# Side-chain replacements in a minibinder against a Pseudomonas PAAR motif family protein

Target, a PAAR motif family protein from Pseudomonas: MTRNDQPAKPEAIYRLATQGSRTRKGGVIRQASAPLTIMLDDGQIVRVAQTGDDAEYPDGSRAHIISGAGTQGQLQEQAVALVGSALSNGDEIIDTPQNTALISKRQGVPMADDFLTSVG

Starting binder: MKVYVRVRKNYFLFIKEKDGTITIRKVKEPEDPDLVISPSELRRKLKKISGMRHPPSFALGSGDNNYGFLDD

A model of the two together, with the target as the first chain:
């Protein structure tokens, strides 16, 4: 039996979170601060989020992003946030409006020790 | 910086603004083919503005099954 190795297919993917990303408990990232923007298919430009950015909730409360790509994905020494990032209130980012950029877990290649590790 | 990289059927335009912000835009074709660079060259340019302590895992595409790695 021949094993089918596909080095281009990742073990997992983690899409970058941006302005407009949503959380499991109904939060939305309204303001994002990474030095990276992505043009969506409809022409809107959204900024990539990073740890420390806030999710805003319908009741007016806020929580901040406490995990992200760590040293696996930094811009100007600030880690980008991902689908799967945790928030300070126990919530989690579950979606993103962009489908252009992501971080992949490659088979046999460990991610950084701080990848998706909560900082608070 | 203004460069393109081709990943599968799509080109991606990267523009670095004076304030260091990178903008990524998916395009169907480059306006200037001479500005198309290899994935390796793009990765090298991005390394200067990112804190890379582990192998690069950044990928570009459209959806889960339409991406390519920049770290060949």
């Amino acid at each position: 039996m021949t094993r089918n190795d596909q080095p281009a297919k990742p073990e997992a993917i983690y899409r970058l979170a941006t302005q407009g990303s949503r959380t499991r408990k109904g939060g939305v990232i309204r303001q994002a601060s990474a030095p990276l923007t992505i043009m969506l298919d409809d022409g809107q430009i959204v900024r990539v989020a990073q740890t420390g950015d806030d999710a805003e909730y319908p009741d007016g409360s806020r929580a901040h992003i406490i995990s992200g790509a760590g040293t696996q994905g930094q811009l100007q020494e600030q880690a980008v946030a991902l689908v799967g990032s945790a928030l300070s209130n126990g919530d989690e980012i579950i979606d993103t409006p962009q489908n252009t950029a992501l971080i992949s877990k490659r088979q046999g290649v460990p991610m950084a020790d701080d990848f998706l590790t909560s900082v608070g | 910086m203004k460069v393109y990289v081709r990943v599968r059927k799509n080109y991606f335009l990267f523009i670095k603004e004076k304030d260091g912000t990178i903008t990524i835009r998916k395009v169907k074709e480059p306006e200037d083919p001479d500005l198309v660079i290899s994935p390796s060259e793009l990765r090298r340019k991005l390394k200067k503005i990112s804190g890379m302590r582990h192998p690069p895992s950044f990928a570009l595409g459209s959806g889960d099954n339409n991406y390519g790695f920049l770290d060949d």

All structures and outcomes described here were computed rather than measured, and remain unverified predictions.

Design 1. With phenylalanine in place of the binder's His54, predicted recognition of the target was intact. The histidine had rested against target Ala112, whereas the new ring met target Leu36 and Leu75. Nearby, binder Pro55 lost contact with target Val109, so gains and losses may have cancelled. The starting binder remained the current lead.

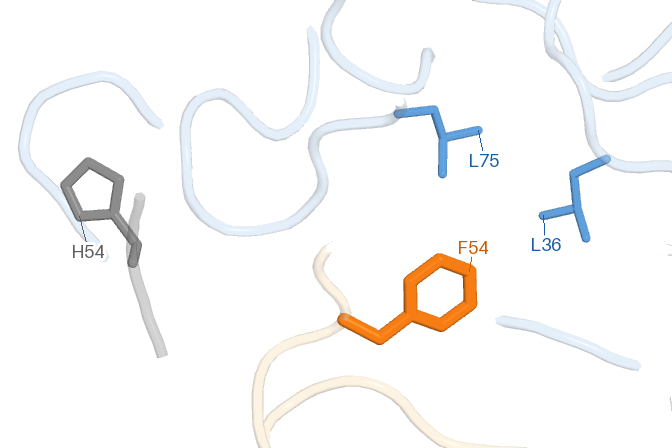
Phenylalanine (orange) in place of binder His54 (gray, old binder overlaid on the new pose), with target Leu36 and Leu75 (blue). In every panel, a dashed line is a polar contact in that particular model; some don't hold up in repeat predictions, and the text doesn't count them.

Design 2. Leucine in place of Ala59 and threonine in place of Ser62 produced predicted binding equivalent to the current lead's. Binder Ala59 had paired its backbone with target Leu102. In a different pose, the leucine only grazed target Leu16, Leu36 and Ala101, and the threonine found no lasting partner. Neither replacement was kept.

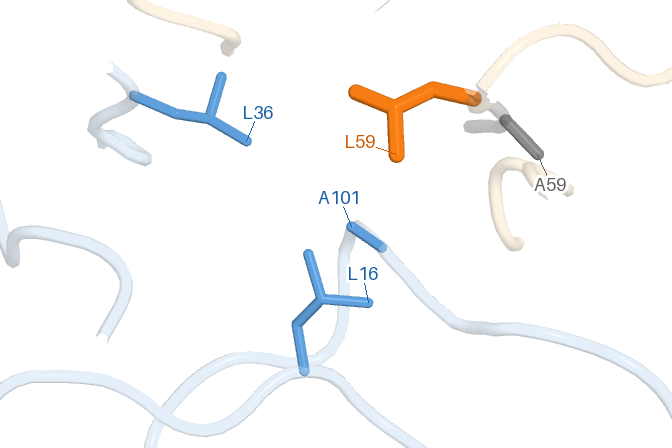
Leucine in place of binder Ala59, overlaid, with target Leu16, Leu36 and Ala101.

Design 3. With alanine in place of Ser50 and glutamate in place of Leu60, binding was expected to stay level. Binder position 50 remained unengaged, and the glutamate gave up leucine's packing against target Thr100 and Ala101. The binder shifted and its Met52 reached target Leu75, perhaps compensating. The current lead stood.

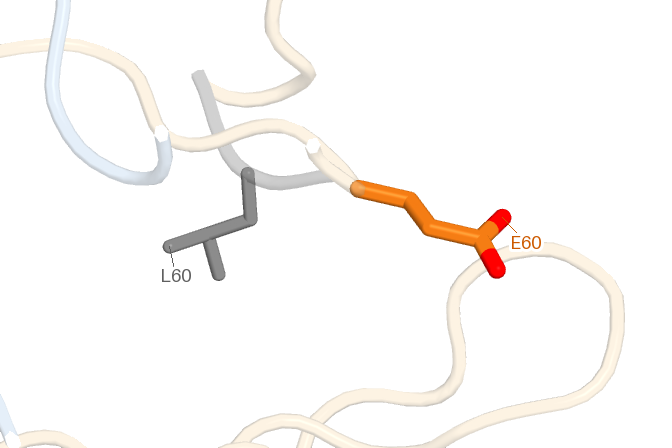
Glutamate in place of binder Leu60, overlaid, with no target residue close enough to draw.

Design 4. With isoleucine in place of Met52 and serine in place of Pro55, modelled recognition was about the same. In this binder loop, isoleucine gained hydrophobic contact with target Leu75, while serine lost proline's backbone hydrogen bond to target Gln72 and its packing against target Val109. Both were set aside.

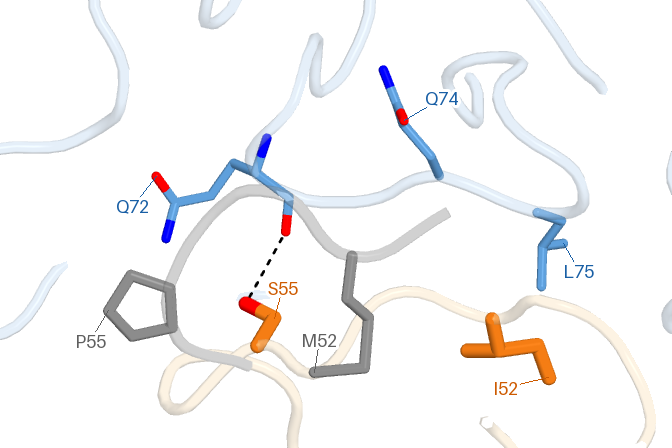
Isoleucine and serine in place of binder Met52 and Pro55, overlaid, with target Gln72, Gln74 and Leu75.

Design 5. Serine alone in place of Pro55 gave equivalent predicted binding. Here the serine hydrogen-bonded to the backbone of target Gln72, suggesting that the loop could hold this residue without proline's rigid ring. The current lead was unchanged.

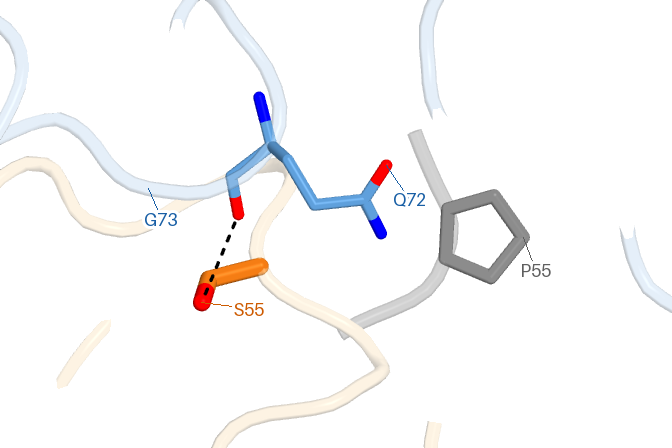
Serine in place of binder Pro55, overlaid, with target Gln72 and Gly73.

Design 6. With isoleucine in place of Pro56, binding was expected to increase. The binder's loop proline had made no stable contact, but the isoleucine backbone hydrogen-bonded to target Arg106. Removing proline frees a backbone NH and loosens the chain, either of which could have helped. Binder Thr21 also gained a hydrogen bond to target Arg47. This design became the current lead.

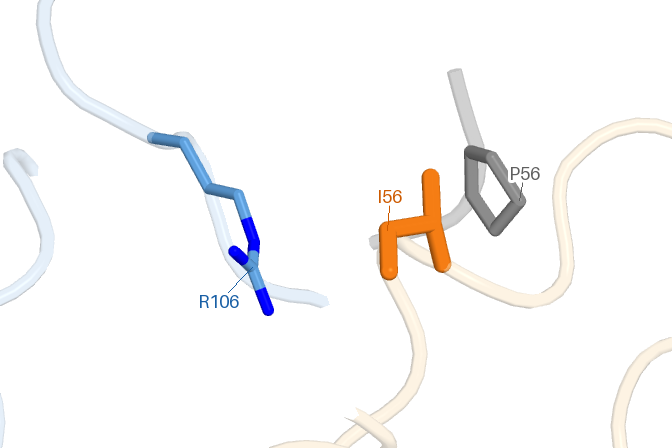
Isoleucine in place of binder Pro56, with target Arg106.

Design 7. With glutamate in place of both Arg25 and Ser57, predicted recognition was far poorer. Binder position 25 still lay against target Met39. Binder Glu57 formed a salt bridge with target Arg106 and a hydrogen bond to target Ser104, but backbone pairing with that serine disappeared and the pose shifted. The pairing may have mattered more than matching charges. Both replacements were dropped.

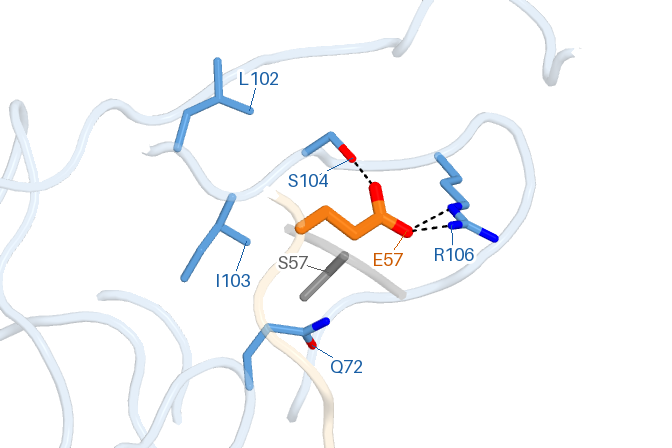
Glutamate in place of binder Ser57, with target Gln72, Ser104 and Arg106.

Design 8. Glycine in place of Ala59 and phenylalanine in place of Leu60 produced equivalent computed binding. Glycine preserved the strand's backbone pairing with target Leu102 but had no methyl group to pack there, while phenylalanine added contact with target Ala101. This apparently even trade was not retained.

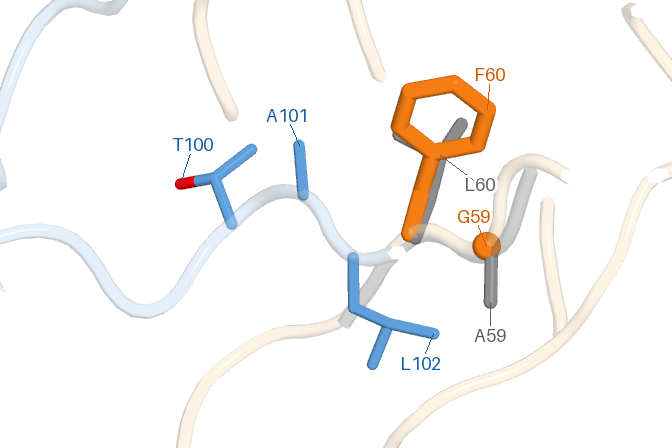
Glycine and phenylalanine in place of binder Ala59 and Leu60, with target Thr100, Ala101 and Leu102.

Design 9. With arginine in place of Asp19 and phenylalanine in place of Tyr67, binding was expected to decrease. The tyrosine had covered target Pro10, Ile13 and Leu102, of which phenylalanine kept only Ile13. The aspartate had just brushed target Arg47, and the like-charged arginine made no lasting contact. Either replacement could have been responsible, and neither was kept.

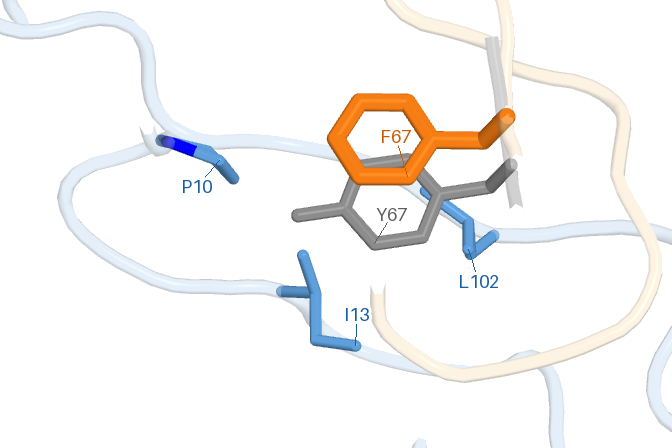
Phenylalanine in place of binder Tyr67, with target Pro10, Ile13 and Leu102.

Design 10. With methionine in place of Phe58 and arginine in place of Ala59, modelled recognition was poorer. Arginine maintained alanine's contacts with target Leu102, but the flexible methionine lost the ring's packing against target Leu16 and Ile103. Binder Ser57 also lost backbone pairing with target Ser104. These losses plausibly contributed, and the current lead stood.

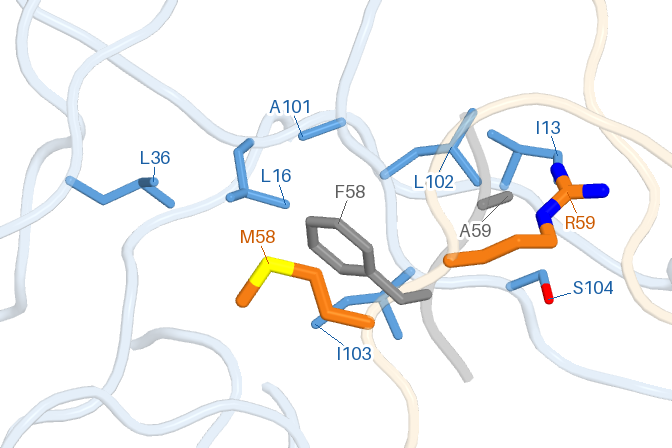
Methionine and arginine in place of binder Phe58 and Ala59, with target Leu16, Leu102 and Ile103.

Design 11. Leucine in place of Ile24 and isoleucine in place of Ser50 produced tighter predicted binding. The leucine kept its strand paired with target Thr37 and Met39, while its packing moved from target Leu36 to Thr100. In the binder's helix, isoleucine retained serine's backbone bond to target Gln76 and added hydrophobic contact with target Pro35 and Leu75. That extra packing probably helped, although neither replacement was tested alone. Both joined Ile56 in the current lead.

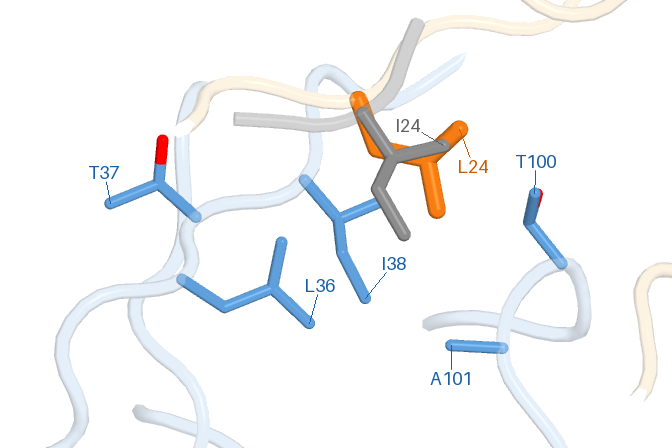
Leucine in place of binder Ile24, with target Leu36, Thr37 and Thr100.

Design 12. With tyrosine in place of Asn66, binding was expected to stay level. This previously unengaged loop position now met target Pro10, Ile13 and Leu102, but binder Tyr67 lost the first two. One ring seemed simply to take over from another, and the replacement was left out.

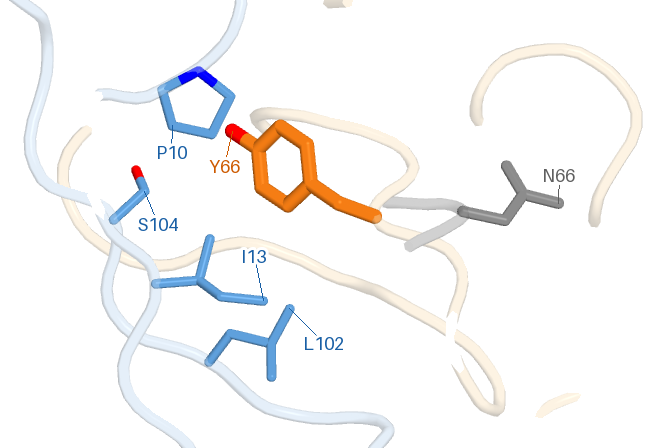
Tyrosine in place of binder Asn66, with target Pro10, Ile13 and Leu102.

Design 13. With tryptophan in place of Arg8 and proline in place of Ile50, predicted recognition was much poorer. Binder position 8 had no stable contact in either form. Proline lost isoleucine's packing against target Pro35 and Leu75 and its backbone bond to target Gln76, while binder Arg53 unpaired from target Gln74. Proline may have distorted the helix and adjoining loop. Both were discarded.

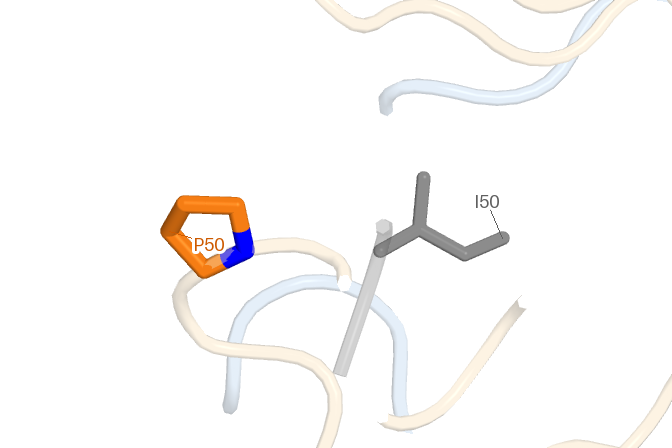
Proline in place of binder Ile50, overlaid, with no target residue near enough to draw.

Design 14. Threonine in place of Ile50 and glutamine in place of Met52 produced far looser predicted binding. Both original side chains had rested against target Leu75, and neither polar successor did. The pose shifted, and binder Gly51 and Arg53 lost their backbone bonds to target Gln76 and Gln74. Hydrophobic packing had probably helped hold this segment in register. The current lead was retained.

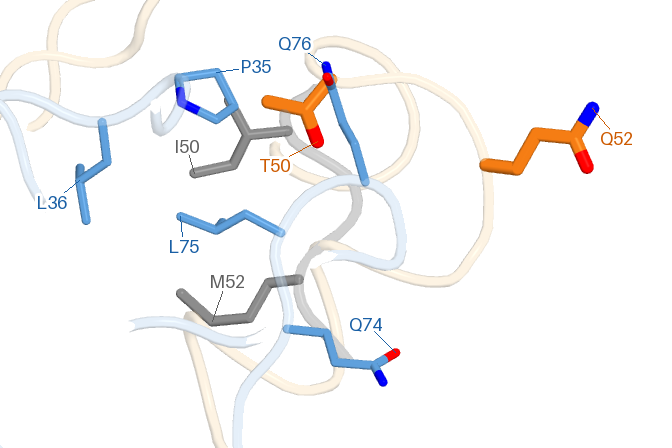
Threonine and glutamine in place of binder Ile50 and Met52, with target Pro35, Leu75 and Gln76.

Design 15. With leucine in place of Phe69, binding was expected to stay level. The binder's ring had spanned target Pro7, Pro10, Ser104 and Arg106, whereas leucine reached only the arginine. The contacts did not explain why this cost so little. Phenylalanine stayed.

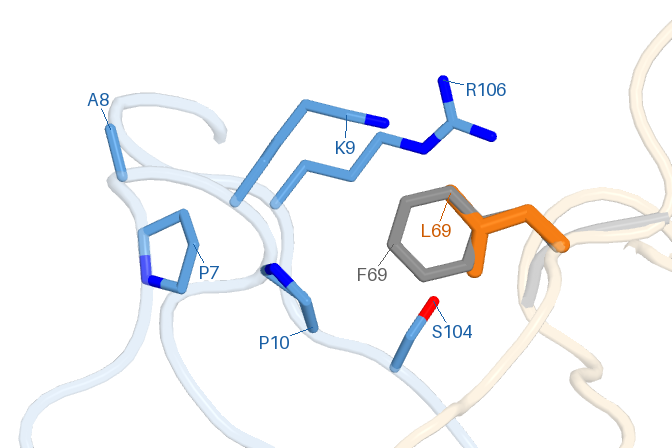
Leucine in place of binder Phe69, with target Pro7, Pro10, Ser104 and Arg106.

Design 16. With phenylalanine in place of both Met52 and His54, predicted recognition was better. Binder Phe52 kept methionine's contact with target Leu75. Binder Phe54 exchanged histidine's contacts with target Thr71 and Gln72 for a nonpolar patch formed by target Gly73, Leu75, Val80 and Ile103, while binder Phe58 moved from that patch to target Ala101. Phe54 alone had been neutral in design 1, so the gain may have depended on Phe52 or the intervening replacements. Both were carried forward.

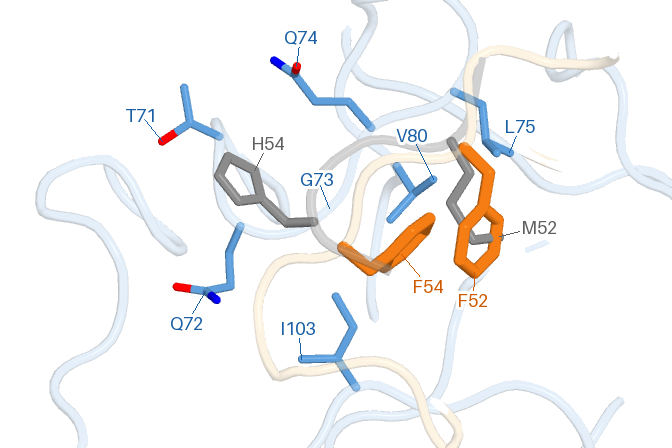
Phenylalanines in place of binder Met52 and His54, with target Gly73, Leu75, Val80 and Ile103.

Design 16 was the best overall, carrying Leu24, Ile50, Phe52, Phe54 and Ile56. Its interface was modelled with confidence, and it was predicted to bind far better than the starting binder.

Final binder: MKVYVRVRKNYFLFIKEKDGTITLRKVKEPEDPDLVISPSELRRKLKKIIGFRFPISFALGSGDNNYGFLDD

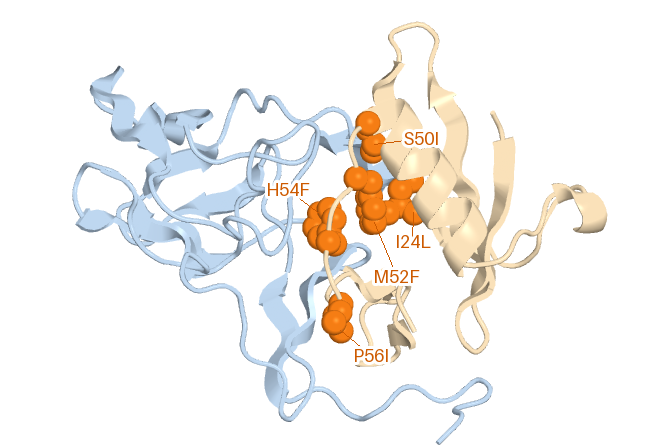
The final complex, with the target pale blue, the binder pale orange and side chains that differ from the start as orange spheres.

Against this target, the predictions favored backbone pairing supported by hydrophobic side chains. Binder positions 22 and 24 paired with target Pro35, Thr37 and Met39. Binder positions 50, 51 and 53 paired with target Gln76 and Gln74, and binder positions 57, 59 and 61 with target Ser104, Leu102 and Thr100.

Around target Leu75, the favored binder side chains were isoleucine at 50 and phenylalanines at 52 and 54. Isoleucine was preferred to proline at 56, the only gain isolated to one replacement. Paired replacements suggested keeping an aliphatic residue at 24, a small serine at 57, an aromatic ring at 58 and tyrosine at 67. Binder positions 55, 60, 66 and 69 tolerated the alternatives tried.

The predictions disfavored designs that put proline at binder position 50, made 50 and 52 polar together, or gave up backbone pairing with target Ser104 for a salt bridge. New contacts offered little when they merely displaced a neighbor's.